# Mutational analysis of a nanobody designed against acetolactate synthase

The target is acetolactate synthase from Roseobacteraceae.

Target sequence: MCAAMLLLASPLAAAEVPSGQEVVLHEVLVDAQETVTWLRFRFLTPQIAAGATQVSFDVAGQDMLHLCETVALPYIDEYTLSGDKVVISFMDRITEFGQPDPDAVQYFESFRPENGVCMWDEF

Starting nanobody, numbered sequentially along the chain: EVQLLESGGGLVQPGGSLRLSCAASGFTFSDYLMSWVRQAPGKGPEWVSGIGSDGIWTYYADSVKGRFTISRDNSKNTLYLQMNSLRAEDTAVYYCAKRVQDPSGTHNRTYRGQGTLVTVSS

Every structure and every statement about binding here comes from computation, not from experiment.

(1) The first variant combines G52S in CDR2 with H107K in CDR3 and is predicted to bind more tightly than the starting design. The binder's Gly52 only grazes target Gln62, whereas Ser52 rests against target Pro18. Lys107 gives up the faint contact that His107 makes with target Phe108. Elsewhere, binder Lys98 gains a salt bridge to target Asp58, although some hydrogen bonds disappear. Serine may fill a small gap, but neither mutation can be credited alone. Both are carried forward.

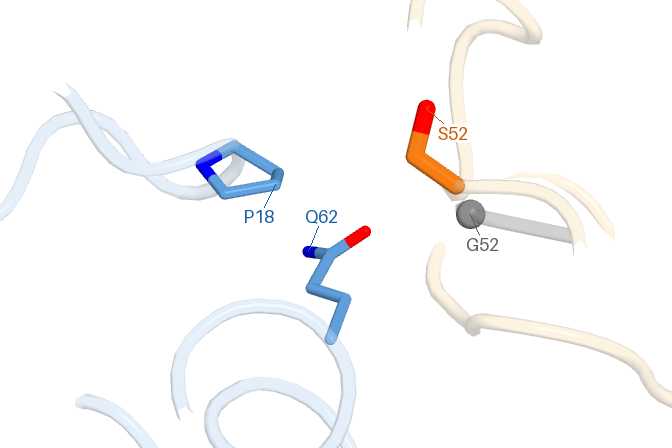
G52S beside target Pro18 and Gln62, with the old side chain in gray, the new one in orange and target residues in blue. Here and below, any dashes link polar atoms that lie close in one sampled model; the text counts only contacts that most of the models share.

(2) I56R, in CDR2, is predicted to boost binding. Ile56 has no consistent partner, but Arg56 forms a salt bridge with target Glu16 and a hydrogen bond to the backbone of target Pro18. Its length and positive charge plausibly let it engage a loop that isoleucine cannot. This variant becomes the running best.

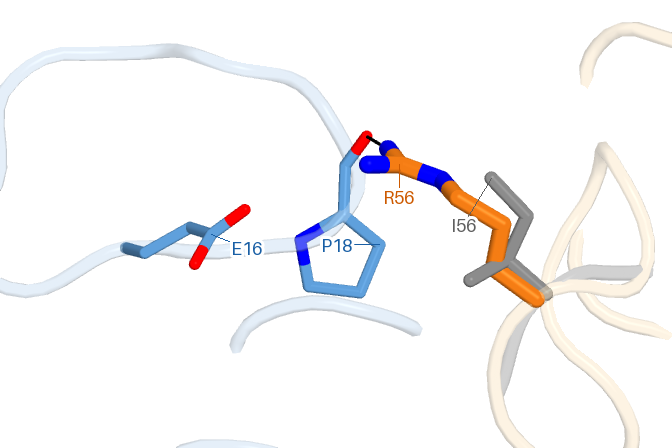
I56R with target Glu16 and Pro18.

(3) The CDR2 variant S52P is expected to be a much weaker binder. Ser52 lies against target Pro18, but with proline the nanobody cannot be placed reliably, so its new contacts are unknown. Proline restricts the backbone and removes an amide hydrogen, which may distort CDR2. Serine is retained.

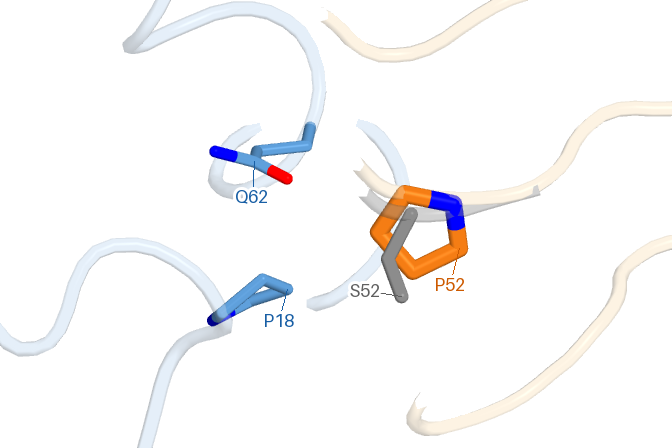
S52P superimposed on the earlier design's pose, with target Pro18 and Gln62.

(4) D31K, in CDR1, is predicted to be harmless, leaving binding about the same. Aspartate and lysine alike only brush target Val59 and Gln62, suggesting that this position is too peripheral for charge reversal to matter. The mutation is not adopted.

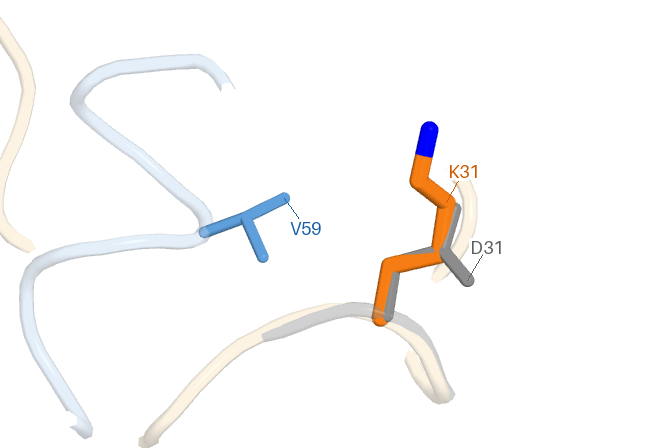
D31K with target Val59.

(5) S52R, in CDR2, is predicted to diminish binding sharply and is discarded. No dependable arrangement of the complex emerges. The space that serine occupies beside target Pro18 is probably too confined for a long, charged side chain.

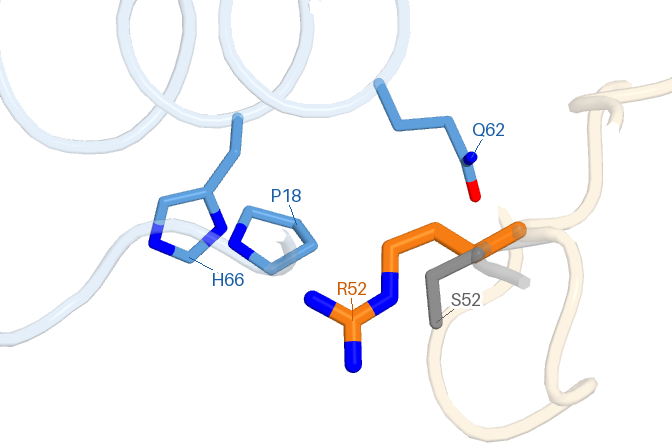
S52R with target Pro18, Gln62 and His66.

(6) The CDR1 variant L33F underperforms the running best in silico. Phe33 keeps leucine's contacts with target Gln62 and Trp120 and adds target Leu65. However, binder Ser52 parts from target Pro18, and binder Lys98 loses its salt bridge to target Asp58. The larger ring may shift neighbouring loops at a cost that outweighs the new contacts. Leucine stays.

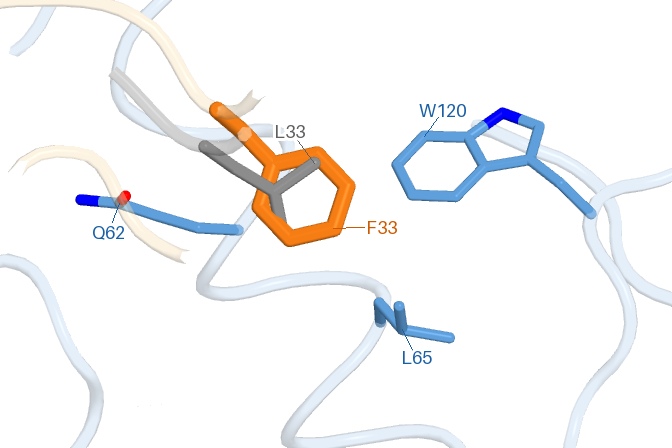
L33F with target Gln62, Leu65 and Trp120.

(7) Together, Y59R in CDR2 and Q101M in CDR3 are predicted to be very harmful. In the running best, Tyr59 lies along Leu65, His66 and Glu69 of a target helix and hydrogen-bonds to that histidine, while Gln101 meets target Phe57. The variant has no trustworthy binding geometry. Losing the aromatic ring is a plausible cause, though this pair alone cannot establish it. Neither mutation is kept.

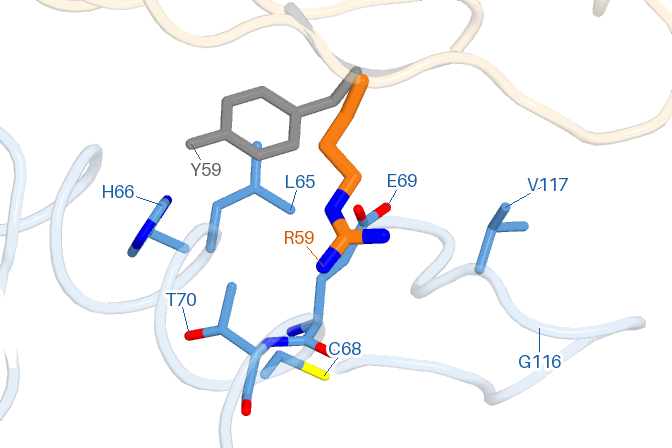
Y59R superimposed on the earlier design's pose, with target residues including Leu65, His66 and Glu69.

(8) The variant carrying L33K in CDR1 and V100W in CDR3 is predicted to bind far more weakly and is set aside. Leu33 sits against target Gln62 and Trp120, while Val100 scarcely reaches target Phe57 and Asp58. The mutated complex is too uncertain to interpret. Burying a charge at position 33 or crowding CDR3 with tryptophan could each be responsible.

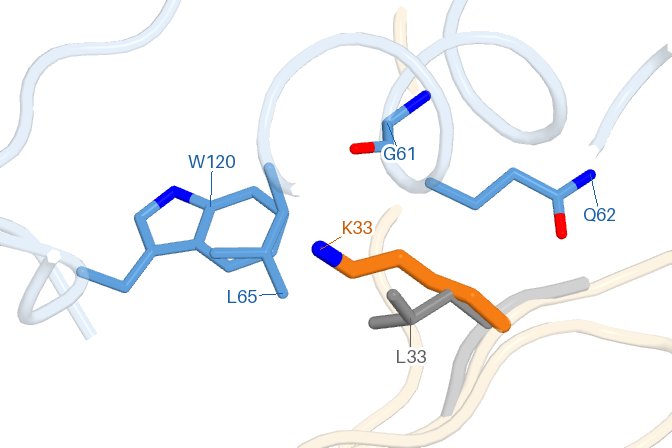
L33K superimposed on the earlier design's pose, with target Gly61, Gln62, Leu65 and Trp120.

(9) Q101M alone is predicted to be neutral. Methionine contacts target Phe57 from CDR3 as glutamine does, and binder Val100 settles against target Asp58 without evident benefit. This points to Y59R as the main liability in variant 7, and to the value of tyrosine against the target helix. The running best is unchanged.

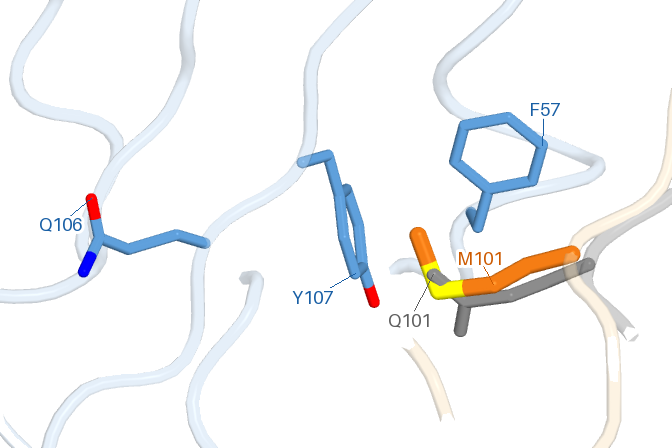
Q101M with target Phe57, Gln106 and Tyr107.

(10) The CDR1 variant Y32L outperforms the running best in silico and replaces it. Leu32 retains tyrosine's contact with target Asp58 but not with Val59. Binder Ser35 and Val37 now meet target Trp120, while binder Ser35 and Trp47 lose target Phe123. The local contacts do not explain the gain, but the smaller residue may let the nanobody seat more favorably around Trp120.

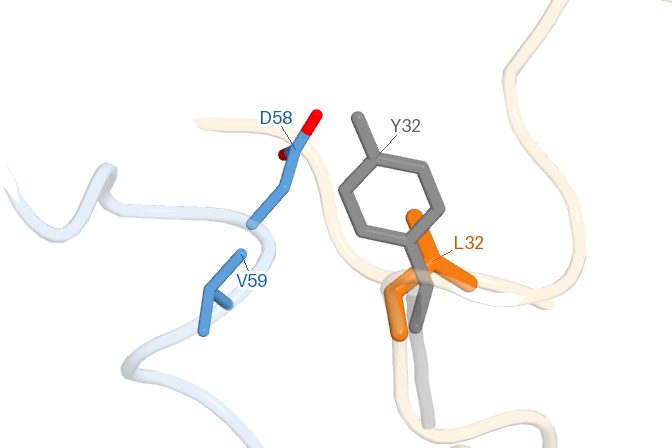
Y32L with target Asp58 and Val59.

(11) Combining S52D in CDR2 with N108P in CDR3 is predicted to diminish binding greatly. The running best has Ser52 against target Pro18, and its Asn108 touches target Phe57 and hydrogen-bonds to target Glu109 and the Phe108 backbone. The variant cannot be positioned with confidence. Proline cannot donate hydrogen bonds, and aspartate brings charge into an apparently tight space, so either could be at fault. Both are dropped.

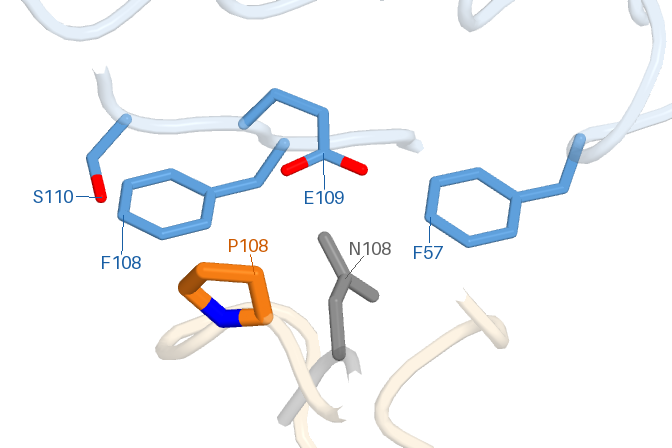
N108P with target Phe57, Phe108, Glu109 and Ser110.

(12) With S52G in CDR2 and T106R in CDR3, the nanobody is expected to be a weaker binder. Glycine gives up serine's contact with target Pro18 and merely skims Gln62. Binder residue 106 stays at the edge of target Phe108 whether threonine or arginine. Loss of serine is the likelier cause, consistent with variant 1, although neither comparison isolates it. The pair is not carried forward.

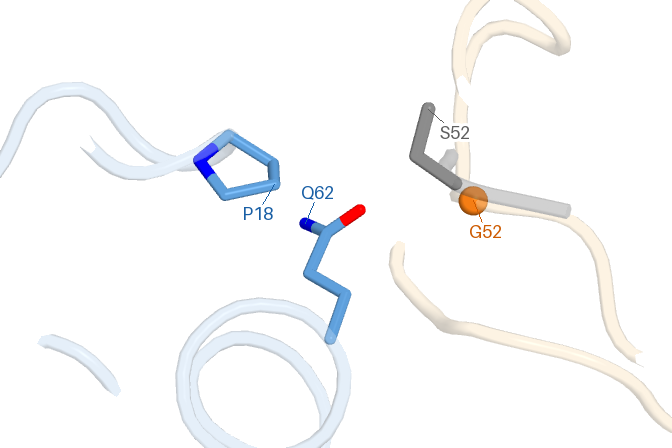
S52G with target Pro18 and Gln62.

(13) S35F, in CDR1, is predicted to be harmful and is rejected. Phenylalanine touches target Trp120 as serine does, but binder Val37 loses that tryptophan, and binder Leu33 and Tyr59 lose packing against target Leu65 and His66, respectively. The bulky ring may wedge the surfaces apart.

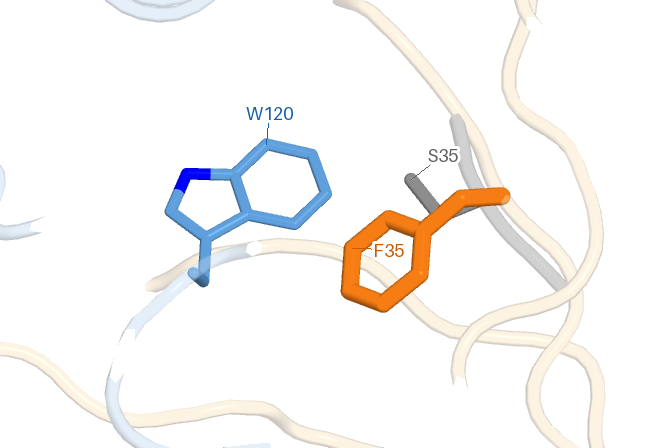
S35F with target Trp120.

(14) The S35H variant is predicted to bind more weakly than the running best. Histidine preserves the contact with target Trp120, yet binder Val37 again loses it, and binder Asn108 no longer packs against target Glu109. Because polar and nonpolar rings both fare poorly, size seems to be the limitation. Ser35 remains.

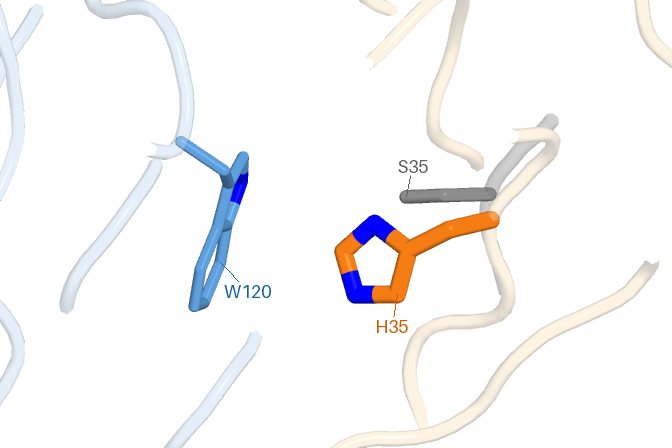
S35H with target Trp120.

(15) A97N, at the base of CDR3, underperforms severely in silico and is not kept. Both residues make only marginal contact with target Trp120. Binder Val37 loses Trp120 while binder Trp47 regains target Phe123, as in the position 35 variants. These shifts do not explain so large a penalty, though a bigger, polar residue may fit poorly within the nanobody itself.

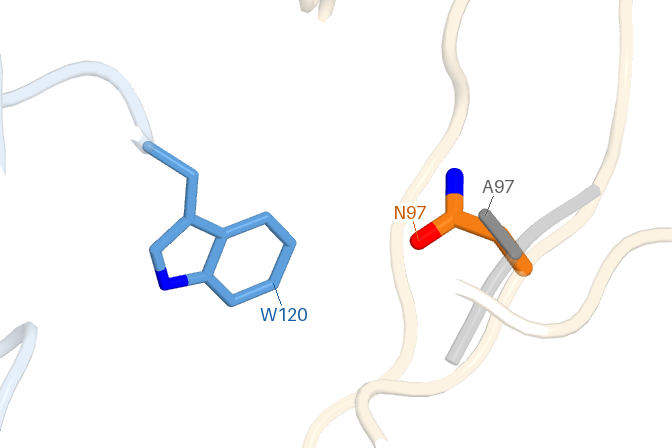
A97N with target Trp120.

(16) The CDR2 pair S53L and W57I is expected to give a far weaker binder. Leu53 keeps the backbone hydrogen bond to target Gln62 but replaces serine's side-chain hydrogen bond with packing. Ile57 loses tryptophan's hold on target Pro18 and His66, and binder Ser35 and Val37 separate from target Trp120. The missing hydroxyl and the missing aromatic surface may both contribute. Neither mutation is adopted.

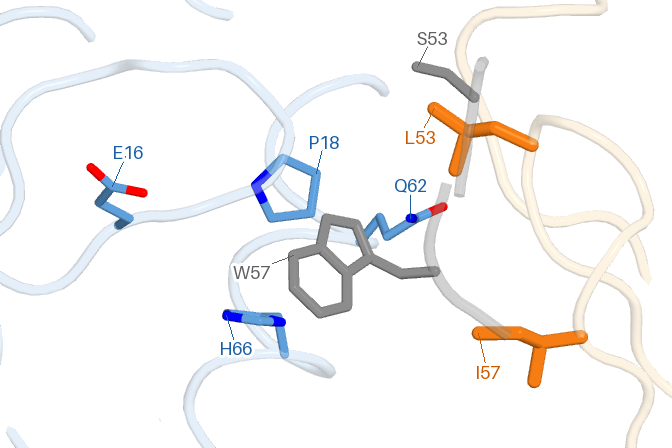
S53L and W57I with target Glu16, Pro18, Gln62 and His66.

(17) L32K, in CDR1, is predicted to diminish binding. Lysine retains leucine's packing against target Asp58 and adds a salt bridge to it, but binder Val37 loses target Trp120. The ion pair may not repay the cost of shedding water and altering the fit nearby. Leucine is kept.

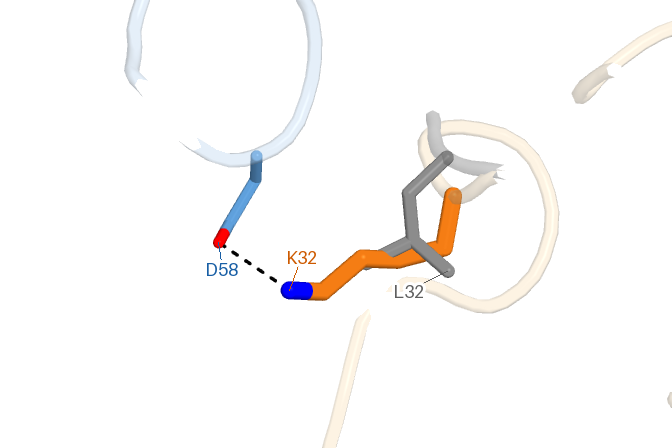
L32K with target Asp58.

The best design overall is variant 10, which carries Y32L, G52S, I56R and H107K. It is predicted to bind far more tightly than the starting nanobody, and its interface is modelled with confidence.

Final sequence: EVQLLESGGGLVQPGGSLRLSCAASGFTFSDLLMSWVRQAPGKGPEWVSGISSDGRWTYYADSVKGRFTISRDNSKNTLYLQMNSLRAEDTAVYYCAKRVQDPSGTKNRTYRGQGTLVTVSS

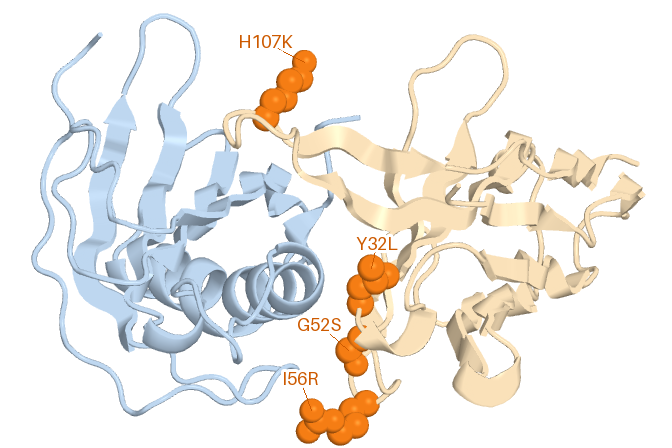
The final complex, with the target in pale blue, the binder in pale orange and side chains that differ from the start as orange spheres.

The predictions favor a binder that covers the target's hydrophobic Met119, Trp120 and Phe123 without crowding them. Binder Leu33, Val37, Pro45 and Trp47 supply nonpolar surface, with small residues preferred at positions 35 and 97. At position 32, leucine is favored over tyrosine or lysine, perhaps through its effect on this fit.

Against the target's Glu16–Pro18 loop and Gln62–Glu69 helical face, the favored CDR2 has serines at 52 and 53, arginine at 56, and aromatic residues at 57 and 59. In CDR3, Arg99 and Asn108 provide polar contacts to target Glu109 and to the target backbone. Support for positions 53, 57 and 108 comes from paired mutations, and Arg99 is untested. Positions 31 and 101 tolerate the substitutions tried.

The predictions argue against proline or arginine at binder position 52, added bulk near target Trp120, and removal of the aromatic residues facing the helix. They also caution against pursuing an extra contact or salt bridge at the expense of the surrounding packing.